Mutating a minibinder against a NUDIX domain-containing protein

The target is a NUDIX domain-containing protein from Candidatus Saccharibacteria.

Target sequence: MTTRLTVRGIIYNPQTDSVFVQKLKKLQGNNNWYLPGGKVEDKESLTSALKREIFEECGIEAQVGRLVCINQFFDSKNGTNVVAFLFLITNYADFIDIDLVKTSHGVAEIAEFKFISRENESIIPKWVSSADKNILTENNFELCGVDFYDEF

Starting binder sequence: DALINIAKGAAIYLLNGDEDGDDDVTDLSDIELEQYTALYPRPGAKEEQIVIAFRARKKSDPEGEKLAFIYAFPIDDEGRYALSLELVDKN

Predicted complex (target, then binder):
């Protein structure tokens, strides 16, 4: 059984208590919002992978902060285990008012992105909705979470 | 095993560093763990953290072995944990 590595960015606006999320075109049939990110490529560091994926999707040079969470789940559609690394993105302000049309992959893969209130229980992963604000902000607090689930 | 996968993932994070490199590892099978131990809190103990200790190295760099600790604290009633990652690079 193969294991895929993925990276995801937590882009949190503390002024509005909201998180930047996206809806993929191939997943338009559900109500779930996902964190931006994607697969880690061969010989690519986790930080480089996250910067690359966010630039491809959003057109923004992300400032990658601390590792917030390491998740493990099973992707039943592809029959693979996934280990996901969730990093804080510290330049959340740069993601306000972005234009999807200007990205190399945004128009092709992303149906929509926006900041939504954390009270929205449709955010994946679900713990983001209930997390203490201190977990979602860059401060002197060093914390990495573990979360286990069988599906996205 | 999900805990072993988490430990190997942490090892990749700790051992690869922040920059791309020819020695960067992107597959869990390229990480070797030794002396893996997971210590759960005893019933009735005041401390509720789980301690995961192991030695980790890339298969491609056996001299780069490092001792790692993962301290996991429950953060809600749904079984989620906060981790503190410690890499001991004592020569």
């Amino acid at each position: 059984m193969t294991t895929r590595l993925t990276v995801r960015g937590i882009i949190y606006n503390p002024q509005t208590d909201s998180v930047f999320v996206q809806k993929l075109k191939k997943l338009q049939g559900n109500n779930n919002w996902y964190l931006p990110g994607g697969k880690v490529e061969d010989k690519e560091s986790l930080t480089s992978a996250l910067k690359r994926e966010i630039f491809e999707e959003c057109g923004i040079e992300a400032q990658v902060g601390r590792l917030v969470c390491i998740n493990q789940f099973f992707d039943s559609k592809n029959g693979t285990n996934v280990v996901a690394f969730l990093f804080l993105i510290t330049n959340y302000a740069d993601f306000i008012d972005i234009d999807l049309v200007k990205t190399s992959h945004g128009v092709a893969e992303i149906a929509e992105f926006k900041f939504i209130s954390r009270e929205n229980e449709s955010i994946i992963p679900k713990w983001v909705s209930s997390a203490d604000k201190n977990i979602l902000t860059e401060n002197n607090f060093e914390l990495c979470g573990v979360d286990f689930y069988d599906e996205f | 095993d999900a805990l072993i996968n988490i430990a190997k993932g942490a090892a990749i994070y700790l051992l690869n560093g922040d920059e791309d490199g020819d020695d960067d590892v992107t597959d869990l099978s390229d990480i070797e763990l030794e002396q893996y131990t997971a210590l759960y809190p005893r019933p009735g103990a005041k401390e509720e953290q789980i301690v995961i200790a192991f030695r980790a190295r890339k298969k491609s760099d056996p001299e780069g072995e490092k001792l790692a600790f993962i301290y996991a604290f429950p953060i809600d009633d749904e079984g989620r944990y906060a981790l503190s990652l410690e890499l001991v690079d004592k020569n």

All structures and binding effects described here are computed predictions, not measurements.

Problem: The starting binder is the first template, the design to beat. Its helix residue Ile6 packs against target Ile70, Asn71, Gln72, Val146 and Phe148, and its loop residue Thr26 against target Asp42. What do I6M and T26D do together?

Solution: The variant ranks far lower, with no reliable binding pose. Methionine may fit the hydrophobic patch less well, or the new aspartate may repel target Asp42.

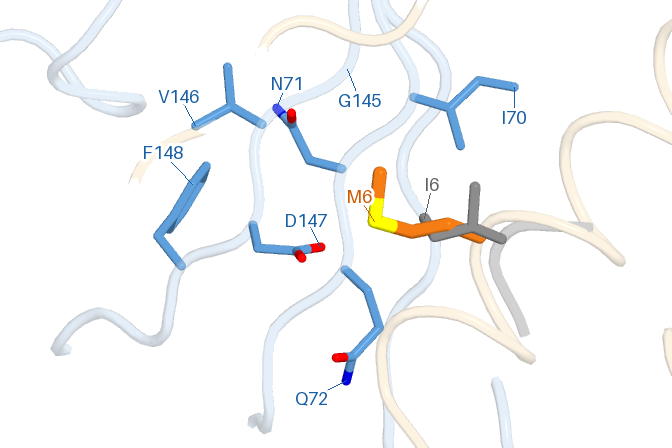
I6M near target Ile70, Val146 and Phe148, with the old side chain gray, the new one orange and target residues blue. Here and below, any dashes link polar atoms that lie close in one sampled model; a bond that most other predictions lack is treated as absent in the text.

Problem: Binder helix residue Tyr13 rests on target Leu46, Leu67 and Phe87, and binder strand residue Ala82 on target Leu143. How do Y13D and A82V fare?

Solution: Predicted binding is greatly reduced, and the binder cannot be placed with confidence. Replacing an aromatic ring with a charge beside three hydrophobic residues is the likelier cause.

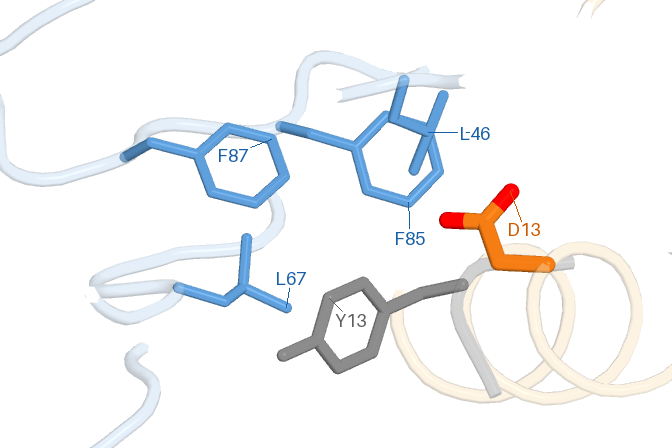
Y13D overlaid on the template's pose, beside target Leu46, Leu67 and Phe87.

Problem: On the binder's strand, Tyr81 and Leu83 make backbone hydrogen bonds to target Val146 and Cys144 respectively, and Leu83 packs against both. What follows from Y81I and L83Q?

Solution: The pair is predicted to be strongly deleterious and leaves the pose uncertain. Both new residues can still form backbone bonds, so the lost ring or the added polarity may be responsible.

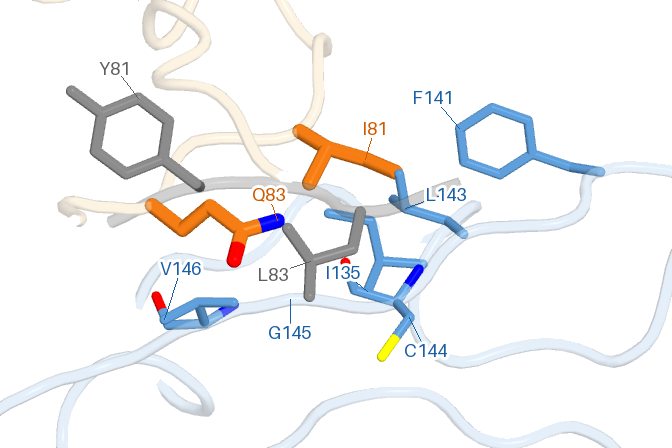
Y81I and L83Q overlaid on the template's pose, near target Cys144 and Val146.

Problem: Binder helix residue Ile12 contacts target Leu5, while binder strand residue Ser84 grazes target Cys144. Where does a variant with I12M and S84D rank?

Solution: Far lower, without a dependable pose. A more flexible side chain may pack poorly against target Leu5, and aspartate generally suits strands poorly.

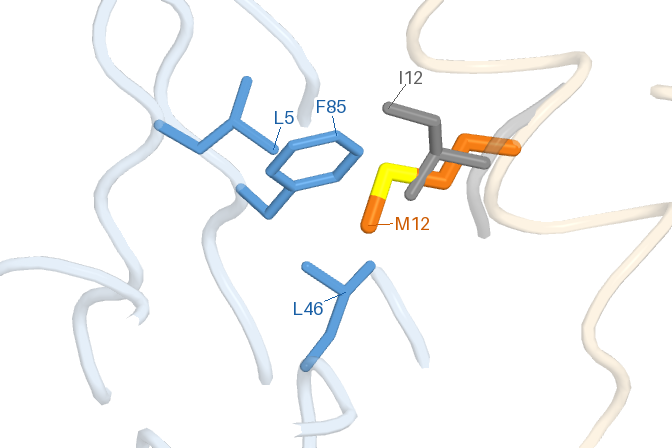
I12M with target Leu5, Leu46 and Phe85.

Problem: In the binder's helix, Ala2 lies against target Phe148, and Asn5 brushes target Gln72, Asn81 and Val83. What is the effect of A2M with N5I?

Solution: Predicted binding is sharply reduced, and no trustworthy pose emerges. Branched, nonpolar isoleucine may suit the partly polar surroundings poorly, though methionine could also contribute.

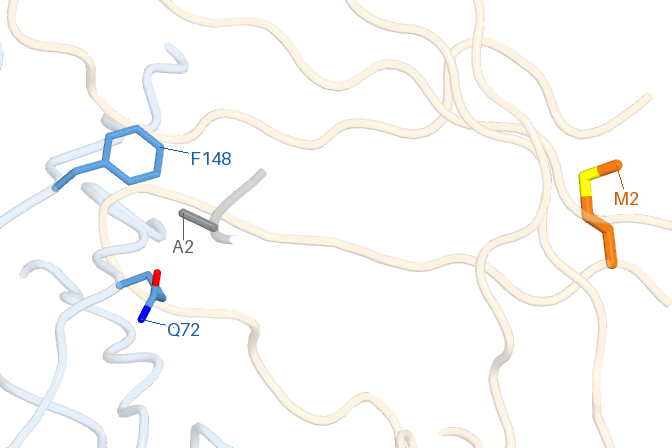
A2M overlaid on the template's pose, beside target Gln72 and Phe148.

Problem: Binder Ile6 covers the patch around target Ile70, and binder loop residue Leu28 meets target Thr3 and Leu5. What happens with I6T and L28Y?

Solution: The variant ranks far lower, and its contacts are too uncertain to read. Threonine offers less hydrophobic surface and tyrosine needs more room, so either could loosen the fit.

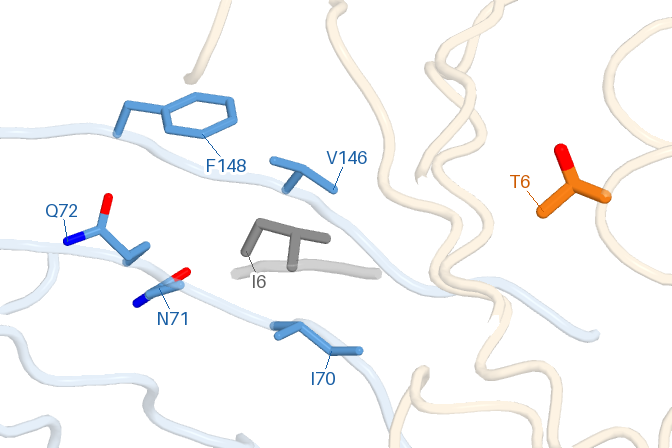
I6T overlaid on the template's pose, near target Ile70, Val146 and Phe148.

Problem: Binder helix residue Gly9 hardly reaches target Val83 and Phe85, while binder Ala82 touches target Leu143. How do G9A and A82Y fare?

Solution: Predicted binding is greatly improved, and this variant becomes the template. Binder Ala9 now meets target Phe85, binder Tyr82 lies against target Glu142 and Cys144, and binder Gly79 gains a backbone bond to target Asp147. Alanine plausibly fills a small gap and steadies the helix, while tyrosine adds contact surface, but their shares cannot be separated.

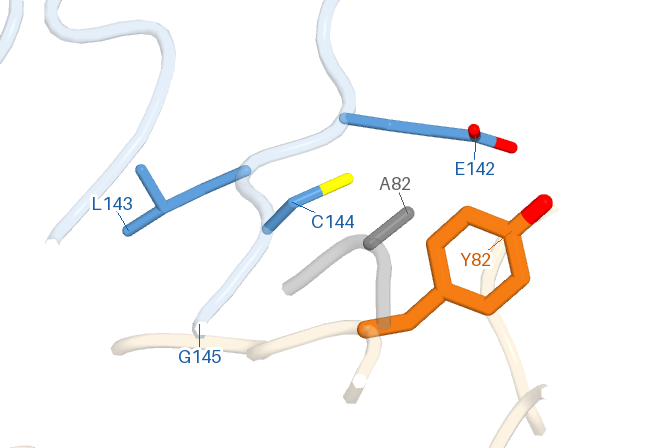
A82Y with target Glu142, Leu143 and Cys144.

Problem: Binder Ala2 now contacts target Asp147, and binder Asn5 skims target Thr3, Gln72 and Asn81. What do A2G and N5L do?

Solution: They are predicted to be strongly deleterious. Binder Leu5 gains packing against target Gln72 and Val83, while binder Gly2 only grazes target Phe148. Glycine may loosen the helix, or position 5 may prefer a polar residue, which would also fit N5I.

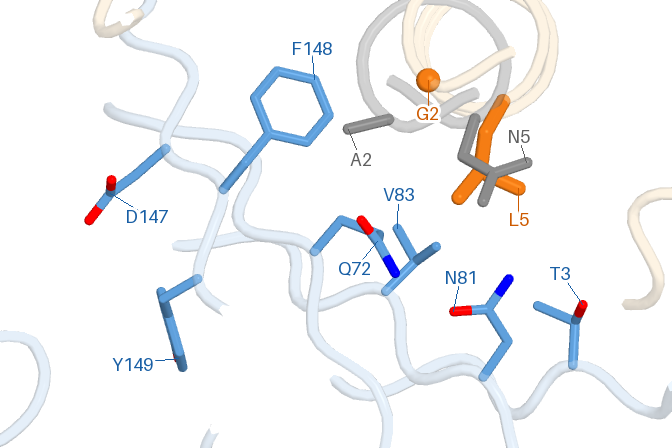
A2G and N5L near target Gln72, Val83 and Phe148.

Problem: Binder loop residue Asp20 hydrogen-bonds to target Ser45 and Ser48. Binder Leu83 packs along target Leu143 to Gly145, with a backbone bond to Leu143. What follows from D20P and L83F?

Solution: The variant ranks lower. Binder Pro20 touches target Ser45 without the hydrogen bonds, and binder Phe83 contacts target Cys144 without the backbone bond. Losing these polar links probably accounts for the drop.

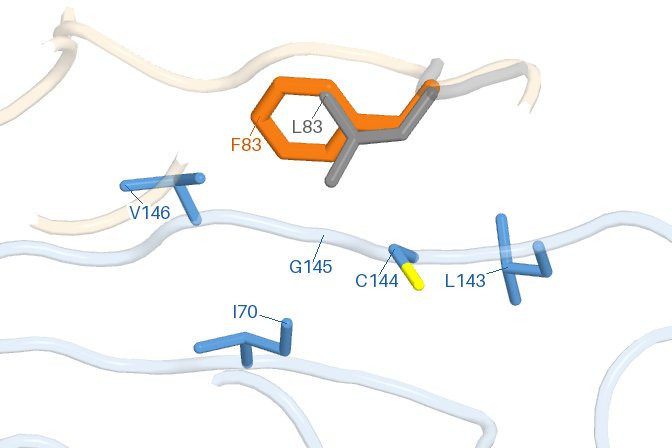
L83F with target Ile70, Leu143, Cys144 and Val146.

Problem: In the binder's loops, Asp22 lightly touches target Lys43, and Arg80 leans on target Val146. What is the effect of D22N with R80F?

Solution: Predicted binding is essentially unchanged, and the template stays. Binder Asn22 makes a backbone hydrogen bond to target Lys43, and binder Phe80 keeps the contact with target Val146. Neither original charge appears essential, unless the effects cancel.

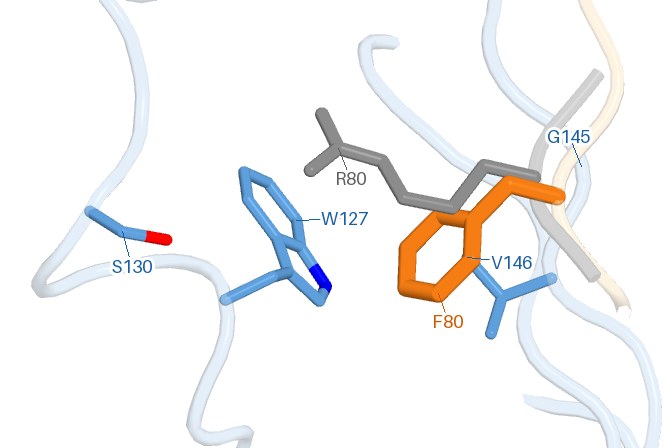
R80F near target Trp127 and Val146.

Problem: Binder Ala2 sits against target Asp147, and binder loop residue Glu19 just reaches target Ser45. How do A2K and E19Q fare?

Solution: The pair is predicted to be neutral and is not kept. Binder Lys2 lies along target Gln72 and Phe148, while binder Gln19 remains peripheral. Position 2 seems to accept a long side chain, which shifts suspicion for the earlier A2M and N5I result toward N5I.

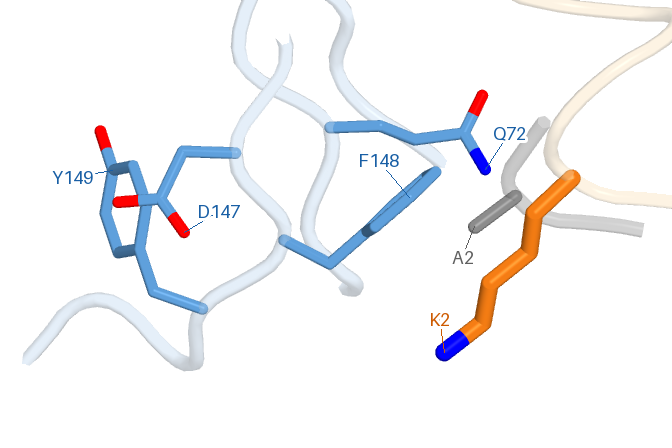
A2K with target Gln72, Asp147 and Phe148.

Problem: Binder loop residue Asp24 contacts target Lys43, and binder Arg80 contacts target Val146. What happens with D24Y and R80A?

Solution: Predicted binding is greatly reduced, and the pose shifts. Binder Tyr24 meets target Glu44 and Ser45 and hydrogen-bonds to the backbone of target Leu46, while binder Ala80 has no lasting contact. The ring may displace the loop, and alanine may be too short to preserve packing.

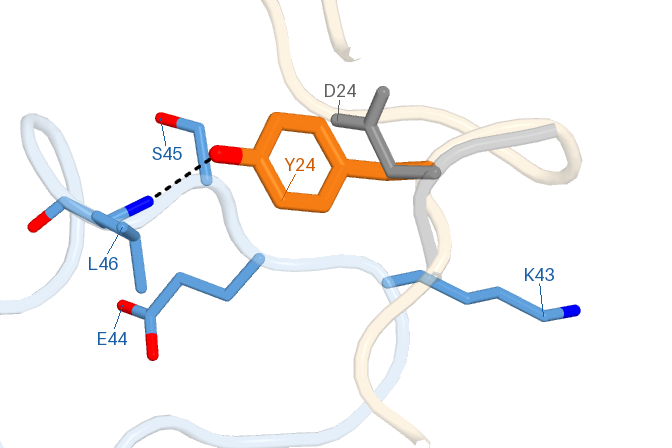
D24Y beside target Lys43, Glu44, Ser45 and Leu46.

Problem: Binder Asp24 rests on target Lys43, whereas Ile50, in the binder's second strand, makes no consistent target contact. What do D24T and I50P do?

Solution: They are predicted to be beneficial, and both enter the template. Binder Thr24 packs against target Lys43 and Glu44, and binder Gly21 and Tyr81 gain backbone bonds to target Lys43 and Val146 respectively. A small, uncharged residue may suit this largely acidic target loop. Binder Pro50 still lacks a steady contact, so contacts cannot explain any part it plays.

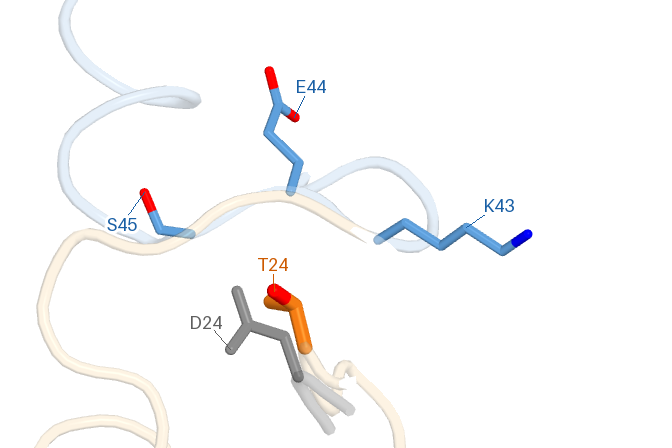
D24T beside target Lys43, Glu44 and Ser45.

Problem: Binder Ile6 nestles against target Ile70, Val146 and Phe148, and binder Thr24 against target Lys43 and Glu44. Where does a variant with I6W and T24Y rank?

Solution: It ranks far lower. Binder Trp6 meets target Ile70 and Gly145, giving up Val146 and Phe148. Binder Tyr24 again bonds to the backbone of target Leu46, but binder Asp18 and Thr26 lose hydrogen bonds to target Thr47 and Asp42 respectively. Either ring may be too bulky for its site.

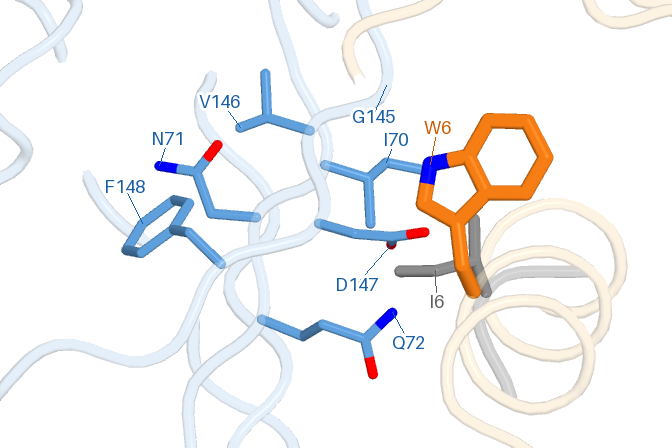
I6W near target Ile70, Gly145, Val146 and Phe148.

Problem: Binder loop residue Pro43 touches target Leu143. Binder Leu83 packs against target Val146 and shares a backbone bond with target Cys144. What follows from P43E and L83A?

Solution: Predicted binding is about unchanged, so the template stands. Binder Glu43 has no steady contact, and binder Ala83 only brushes target Cys144. The contacts do not explain why these losses cost so little.

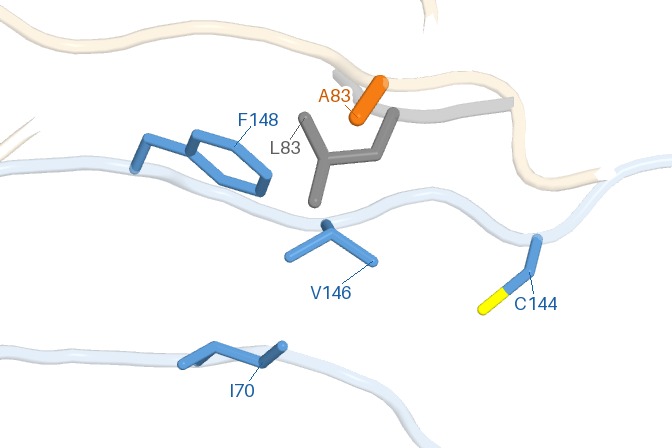
L83A with target Ile70, Cys144 and Val146.

The best design overall carries the mutations G9A, D24T, I50P and A82Y. It ranks far higher than the start and has a confidently predicted interface.

Final binder sequence: DALINIAKAAAIYLLNGDEDGDDTVTDLSDIELEQYTALYPRPGAKEEQPVIAFRARKKSDPEGEKLAFIYAFPIDDEGRYYLSLELVDKN

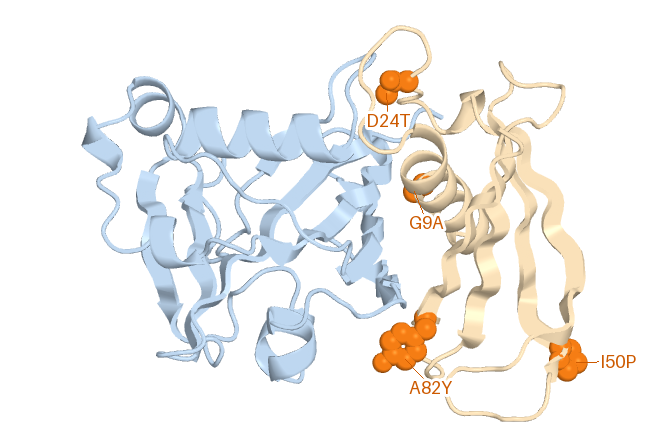
The final complex, with the target pale blue, the binder pale orange and the side chains changed from the start as orange spheres.

The predictions favor a binder helix that fits the target's hydrophobic surface closely: Ile6 against target Ile70, Val146 and Phe148, a small Ala9 against target Phe85, and an aromatic Tyr13 against target Leu46, Leu67 and Phe87. They favor short polar side chains in the following binder loop, where Asp18, Asp20, Thr24 and Thr26 engage the target from Asp42 to Ser48. The binder's strand pairs its backbone with target Cys144 and Val146 and adds aromatic packing through Tyr81 and Tyr82.

The binder appears to tolerate Lys2, Phe80 and Ala83. The predictions argue against replacing its Ile6 with methionine, threonine or tryptophan, and against a hydrophobic residue at position 5, aspartate at 13, proline at 20 or tyrosine at 24. Because every variant carries two mutations, each preference for a single position remains an inference.